# Exploring a minibinder's interface with an archaeal ribosomal protein domain

The target is an archaeal protein containing a ribosomal protein eL8/eL30/eS12/Gadd45 domain.

Target sequence: MDYNWELGRLKETGKFVLGEKTTKKLVKKGEVKAVLFANEPHLKSEFDQTKSPKFTVPLNSLQLGNLFGKPYPVSMIGVIDSGVSQFRENE

Starting minibinder, 93 residues: SFEEAKNASIAETLKAIEKFMEALKKLRKIAPKPYKALMKALNKARAAARKSIKEKGEKITVDQFHDGNPHLVRAVEIAGENFEEAKEEALSQ

Here is the predicted structure of the unmutated complex.
Amino acid sequence: MDYNWELGRLKETGKFVLGEKTTKKLVKKGEVKAVLFANEPHLKSEFDQTKSPKFTVPLNSLQLGNLFGKPYPVSMIGVIDSGVSQFRENE
Amino acid sequence: SFEEAKNASIAETLKAIEKFMEALKKLRKIAPKPYKALMKALNKARAAARKSIKEKGEKITVDQFHDGNPHLVRAVEIAGENFEEAKEEALSQ
């Protein structure tokens, strides 16, 4: 997957939430199409336990926050609608 | 852009943090307790970033800062999420 391309497509055409708490709430409700993880060592266990379609992006939490216009770290993104991006169910 | 986010310097991020902290002052009354916690975490991050720049130069990257300060980065993330949650709750009422 070309993460540069797909993250741009998600930002422009998708629906998503930023943050671990908000993402987990939507996962419990069955409202996410995918979960994106920052490349953080402490997230490995949570990544392995996640049943939804899941992706680790090649950015740490500060870099991922920056990409989404936040001056604070973002370690998890809940994808509600992938738009034209490929952040959706893997076959 | 992805390349800009990947290669960002902590000096540029520090400027964004300072602008964010000024904007947060206007939102203090919406969620005072989460605001205080977030400002405390941001002040620590600002101090650590300034120290890193002084010791290693202005070209130190966000990636290098993150690797040297993982618990501080995590604390800022948690405080930021708590504040955003409280702000959205207050504005939805």

The site spans the target's nonpolar Leu7, Leu59 and Leu62, a loop from Pro71 to Ser75, and a charged edge around Glu20 and Lys21. Every structure, gain, loss and tie described here is a computational estimate, not a measurement.

Each candidate is made from the working design, the best so far, and replaces it only by outperforming it. Mutated residues always belong to the binder, and their contact partners to the target.

## F20V + E77K

Problem: Binder Phe20 rests against target Pro71 and Tyr72, while Glu77 touches Pro73 and hydrogen-bonds to Ser75. What happens with valine and lysine?

Solution: The candidate is predicted to bind far worse. Val20 keeps only Pro71, and Lys77 only Pro73. Lost aromatic packing and lost hydrogen bonds could both contribute.

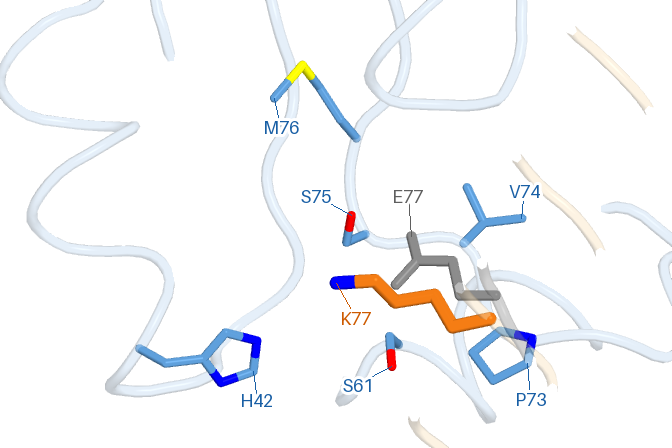
E77K near target Pro73 and Ser75, with the old side chain gray, the new one orange and target residues blue. Each close-up shows one of several predicted models, with close polar atoms joined by dashes; the text counts only contacts that most of the models share.

## A8Q + F20V

Problem: Binder Ala8, in a loop, grazes target Asn66, and Phe20 covers Pro71 and Tyr72. How do glutamine and valine fare?

Solution: They underperform in silico. Gln8 hydrogen-bonds to Asn66, but Val20 again loses Tyr72. The shared F20V is a reasonable suspect, although neither candidate isolates it.

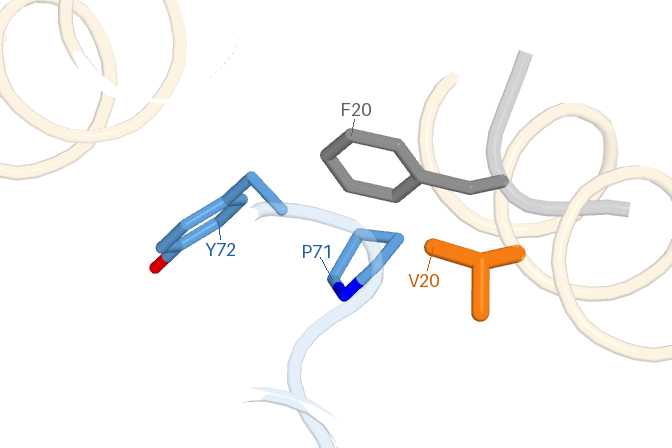
F20V beside target Pro71 and Tyr72.

## V73I

Problem: Binder Val73, in helix 5, lies against target Leu62 and Pro73. Does isoleucine's extra carbon matter?

Solution: The prediction is about the same. Ile73 retains only Pro73, and the binder repositions, taking its Phe2 to target Asn39 and Thr56. The added bulk appears tolerated.

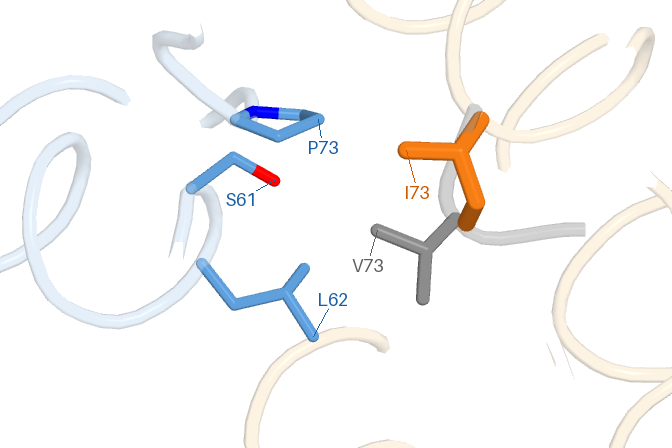
V73I beside target Leu62 and Pro73.

## E58K + D63N

Problem: The binder's loop residue Glu58 has no stable contact, while Asp63 in helix 4 hydrogen-bonds to target Asn60. What follows from lysine and asparagine?

Solution: This is a better predicted binder and becomes the working design. Lys58 makes no lasting contact, Asn63 only brushes Asn60 and the Glu40 region, and binder Phe2 moves to target Asn39 and Thr56. Less negative charge near target Glu40 might help, but the contacts establish no cause.

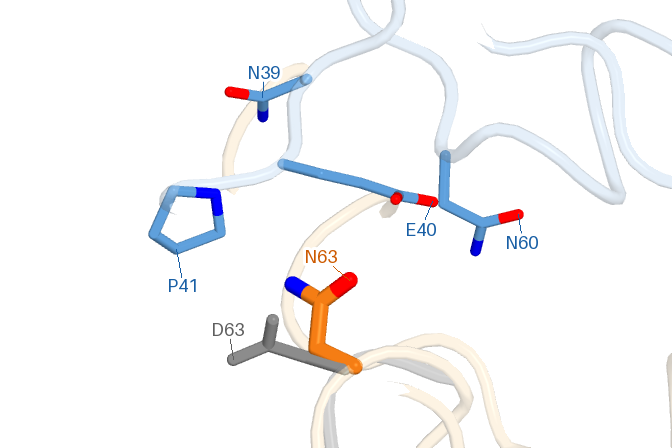
D63N near target Glu40 and Asn60, with the old binder overlaid on the new pose.

## I17R

Problem: Binder Ile17, in helix 2, meets target Leu62. What does arginine do here?

Solution: By the model, the candidate is less likely to bind. Arg17 hydrogen-bonds to the backbones of Leu62 and Pro71 as the binder resettles. Those bonds may not repay the cost of drawing a charge out of water.

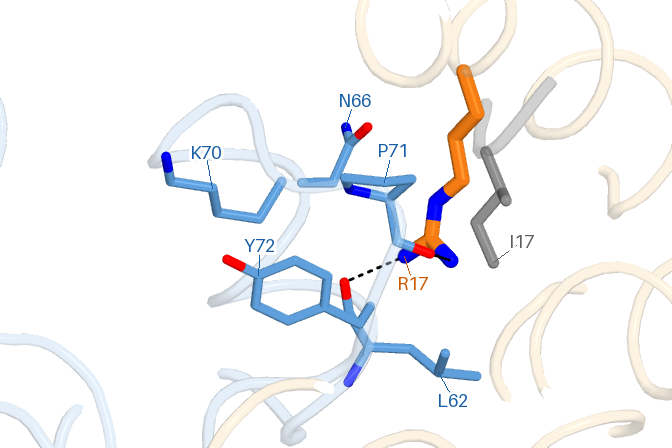
I17R near target Leu62 and Pro71.

## A16V + L24M

Problem: In binder helix 2, Ala16 skims target Asn66 and Leu24 skims Pro71. How do valine and methionine compare?

Solution: They score far below the working design. In an altered pose, Val16 hardly reaches Pro71 and Met24 has no consistent partner. These marginal contacts do not explain so large a drop.

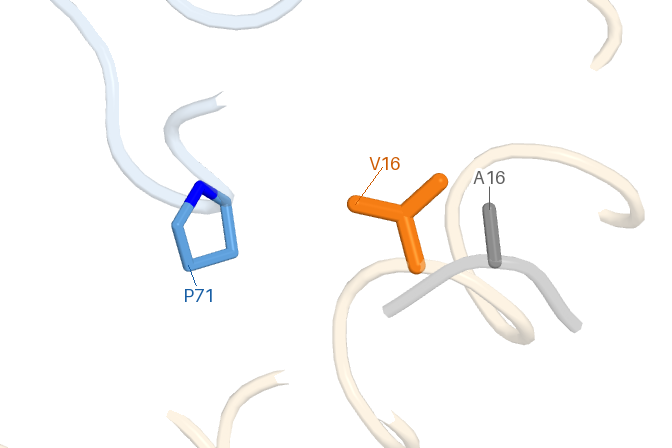
A16V near target Pro71, with the old binder overlaid on the new pose.

## S1D + A5E

Problem: Binder Ser1 grazes target Pro58, while Ala5 sits against Leu59 and makes a backbone hydrogen bond with Asn60. What if both become acidic?

Solution: Predicted binding is much worse. Asp1 has no stable contact, Glu5 lies against Leu67 instead, and binder Phe2 leaves target Asn39 and Thr56. A carboxylate may suit this leucine-rich patch poorly, though either mutation could be responsible.

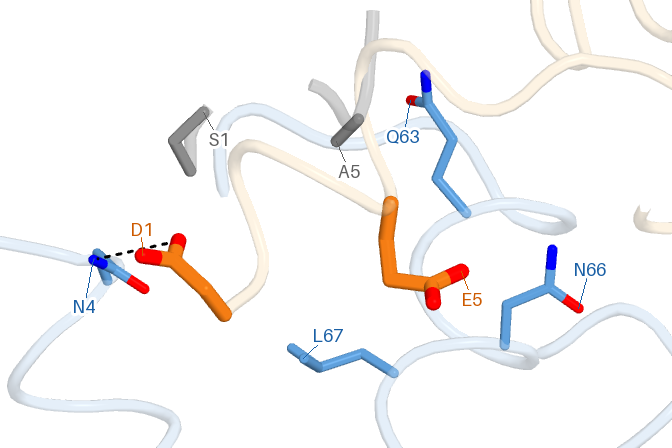
S1D + A5E with target Asn4 and Leu67, the old binder overlaid on the new pose.

## I17W + V62I

Problem: Binder Ile17 and Val62 both touch target Leu62, and Val62 also meets Asn60. What comes of enlarging them?

Solution: The candidate roughly ties in silico. The binder shifts, Trp17 contacts Pro71 and hydrogen-bonds to its backbone, and Ile62 meets Leu62 and Gln63. The new contacts may simply balance those given up.

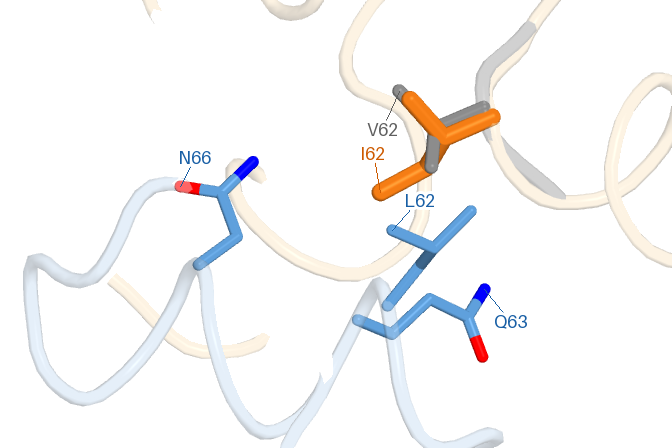
V62I near target Leu62 and Gln63, with the old binder overlaid on the new pose.

## L42I + E77Y

Problem: Binder Leu42, in helix 3, touches target Pro71 and Tyr72. Glu77 hydrogen-bonds to Ser75 and the Glu20 backbone. How do isoleucine and tyrosine perform?

Solution: They give a far poorer predicted binder. In a changed pose, Ile42 loses the loop, and Tyr77 hydrogen-bonds to Glu20 but no longer to Ser75. Either change could loosen the hold on this loop.

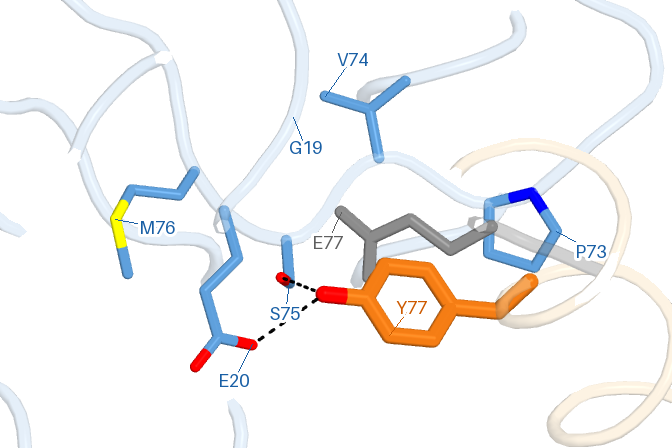
E77Y among target Glu20, Pro73 and Ser75.

## F2Y + F20M

Problem: Binder Phe2 nestles among target Tyr3, Asn39 and Thr56 to Pro58, while Phe20 meets Asn66 and Gly69 to Pro71. What do tyrosine and methionine change?

Solution: The pair underperforms in silico. Tyr2 moves toward Asn4, Leu7 and Leu59, while Met20 keeps the same partners. The added hydroxyl or the missing ring could be the cost.

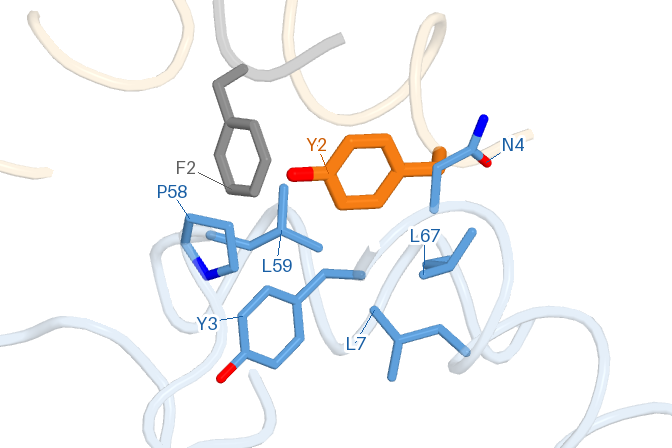
F2Y near target Leu7 and Leu59, with the old binder overlaid on the new pose.

## G80R

Problem: Binder Gly80, in helix 5, scarcely reaches target Tyr72. What is the effect of arginine?

Solution: The candidate is predicted to bind better, and G80R is carried forward. Arg80 lies against Tyr72, and binder Phe2 returns to target Asn4, Leu7 and Leu59. A side chain here probably adds packing, and replacing flexible glycine may steady the helix.

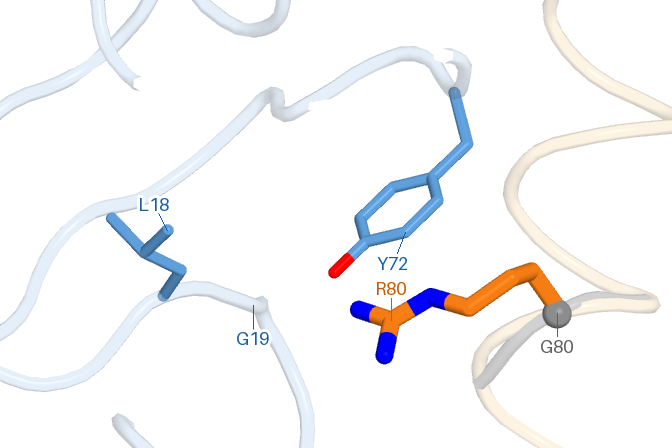
G80R beside target Tyr72, with the old binder overlaid on the new pose.

## F20P

Problem: Binder Phe20, in helix 2, again covers target Pro71 and Tyr72. How does proline fare?

Solution: The model finds it far less likely to bind. Pro20 touches only Pro71. Proline lacks both the aromatic ring and a backbone amide hydrogen, so it probably sacrifices packing and strains the helix.

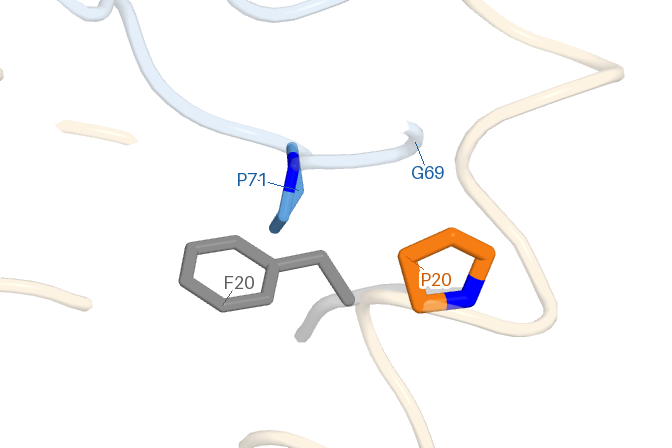
F20P near target Gly69 and Pro71, with the old binder overlaid on the new pose.

## R80E + E81D

Problem: Binder Arg80 touches target Tyr72, and Glu81 hydrogen-bonds to the backbones of Glu20 and Lys21. What happens with glutamate and aspartate?

Solution: Predicted binding is essentially unchanged. Glu80 still meets Tyr72, suggesting that positive charge is unnecessary there. The shorter Asp81 keeps the Lys21 backbone bond, which may suffice.

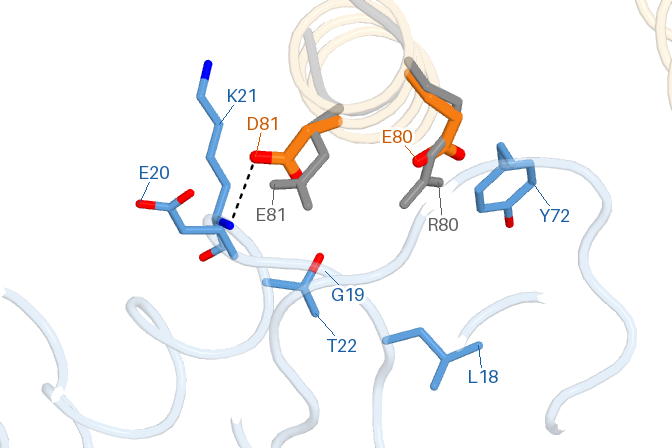
R80E + E81D near target Glu20, Lys21 and Tyr72.

## E77Q

Problem: Binder Glu77 hydrogen-bonds to the side chain and backbone of target Ser75. How does its neutral counterpart compare?

Solution: Glutamine scores below the working design. Gln77 bonds to Glu20 and Ser75 but loses the Ser75 backbone. This isolated mutation suggests a preference for a carboxylate, whose oxygens can both accept hydrogen bonds.

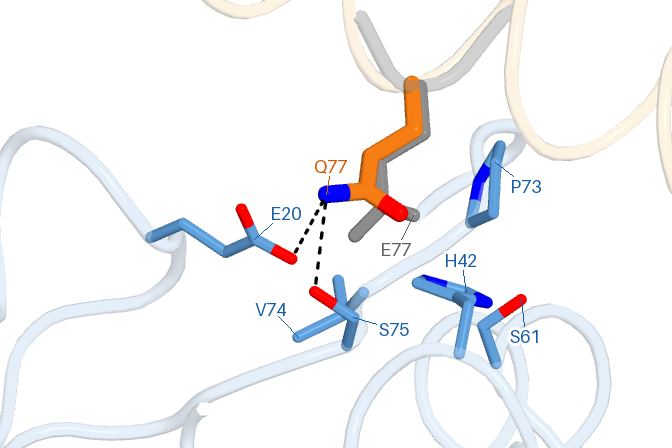
E77Q near target Glu20 and Ser75.

## E85D

Problem: Binder Glu85, in helix 5, forms a salt bridge with target Lys21. Does shortening it matter?

Solution: The candidate scores about level with the working design. Asp85 still touches Lys21 and now pairs with Lys25, apparently exchanging comparable salt bridges.

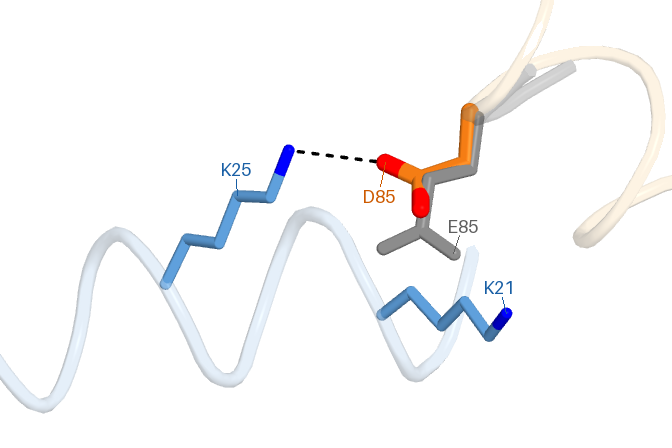
E85D beside target Lys21 and Lys25.

## E77Y + E81Q

Problem: Binder Glu77 hydrogen-bonds to target Ser75, and Glu81 to the Glu20 and Lys21 backbones. What do tyrosine and glutamine bring?

Solution: They underperform heavily in silico. Tyr77 trades its Ser75 bonds for bonding to Glu20, and Gln81 only brushes Glu20 and Lys21. Losing these backbone anchors is a likely cause, with each mutation's share unknown.

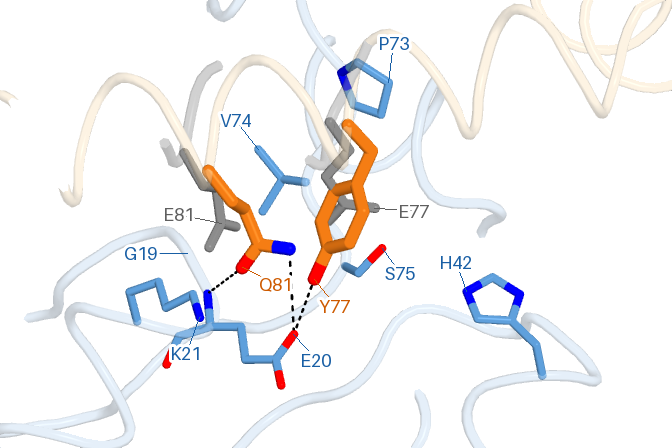
E77Y + E81Q near target Glu20, Lys21 and Ser75.

## E81M + E85D

Problem: Binder Glu81 bonds to the target backbone at Glu20 and Lys21, while Glu85 pairs with Lys21. What follows from methionine and aspartate?

Solution: The result is a much poorer predicted binder. Asp85 bridges to Lys21 and Lys25, while Met81 stays in contact without hydrogen bonds. Since E85D alone is neutral, E81M is implicated, probably because exposed amides at the start of the target helix favor a carboxylate.

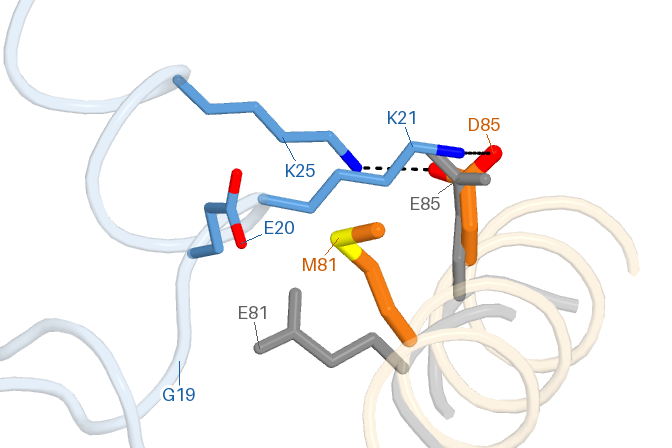
E81M + E85D near target Glu20, Lys21 and Lys25.

## R80V

Problem: Binder Arg80 leans on target Tyr72. What happens with the small, nonpolar valine?

Solution: The model sees little difference. Val80 also reaches Tyr72, supporting the idea that having a side chain matters more here than its charge.

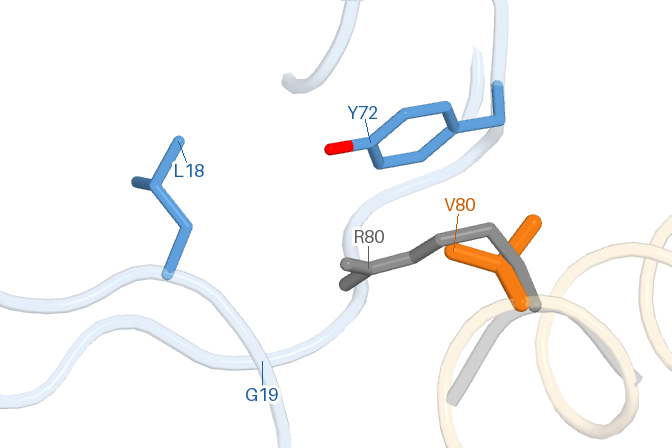
R80V beside target Tyr72.

## I10L + I17M

Problem: In binder helix 2, Ile10 grazes target Leu62 and Ile17 grazes Pro71. How do leucine and methionine fare?

Solution: The candidate outperforms the working design in silico and replaces it. Leu10 has no stable contact and Met17 only skims Pro71, but binder Ala8, Ala16 and Asn63 gain contacts with target Asn66, Pro71 and Gln63, respectively. Removing beta-branched residues may let the helix settle, though neither mutation can be credited alone.

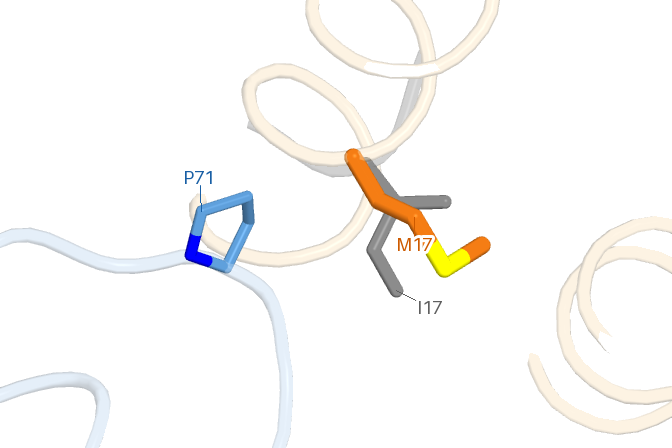
I17M near target Pro71.

## What this target wants

The best design carries I10L + I17M + E58K + D63N + G80R. It is predicted to bind far better than the start, with a confidently modelled interface.

Final sequence: SFEEAKNASLAETLKAMEKFMEALKKLRKIAPKPYKALMKALNKARAAARKSIKEKGKKITVNQFHDGNPHLVRAVEIARENFEEAKEEALSQ

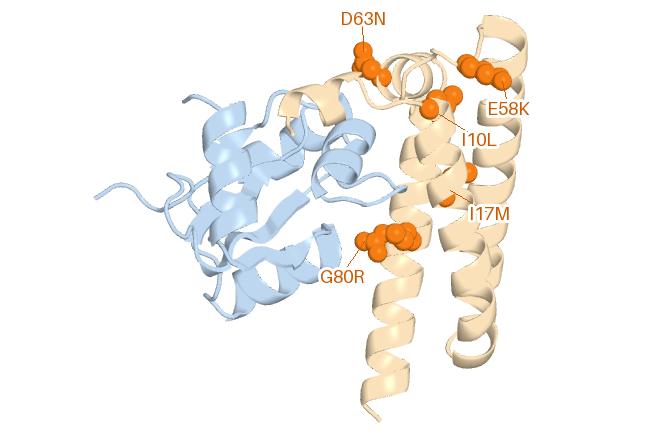
The final complex, with the target pale blue, the binder pale orange and side chains that differ from the start as orange spheres.

The predictions favor carboxylates on binder helix 5: glutamate at 77 for target Ser75, and an acid at 81 for the backbone around target Lys21. Either acid at 85 suits the nearby target lysines. At binder position 80 they favor a side chain reaching target Tyr72, with no evident charge preference.

The modelled packing rests on binder Phe20 against target Pro71 and Tyr72, binder Phe2 and the small Ala5 on the leucine-rich patch, and aliphatic residues at binder positions 62 and 73 near target Leu62. Binder Asn63, His66 and Arg74 add polar links to target Asn60, Glu40 and Glu20, respectively.

The predictions argue against removing the acids at binder positions 77 and 81, placing arginine at 17, or replacing Phe20, especially with proline. They also disfavor S1D + A5E and A16V + L24M, although these warnings apply only to the pairs.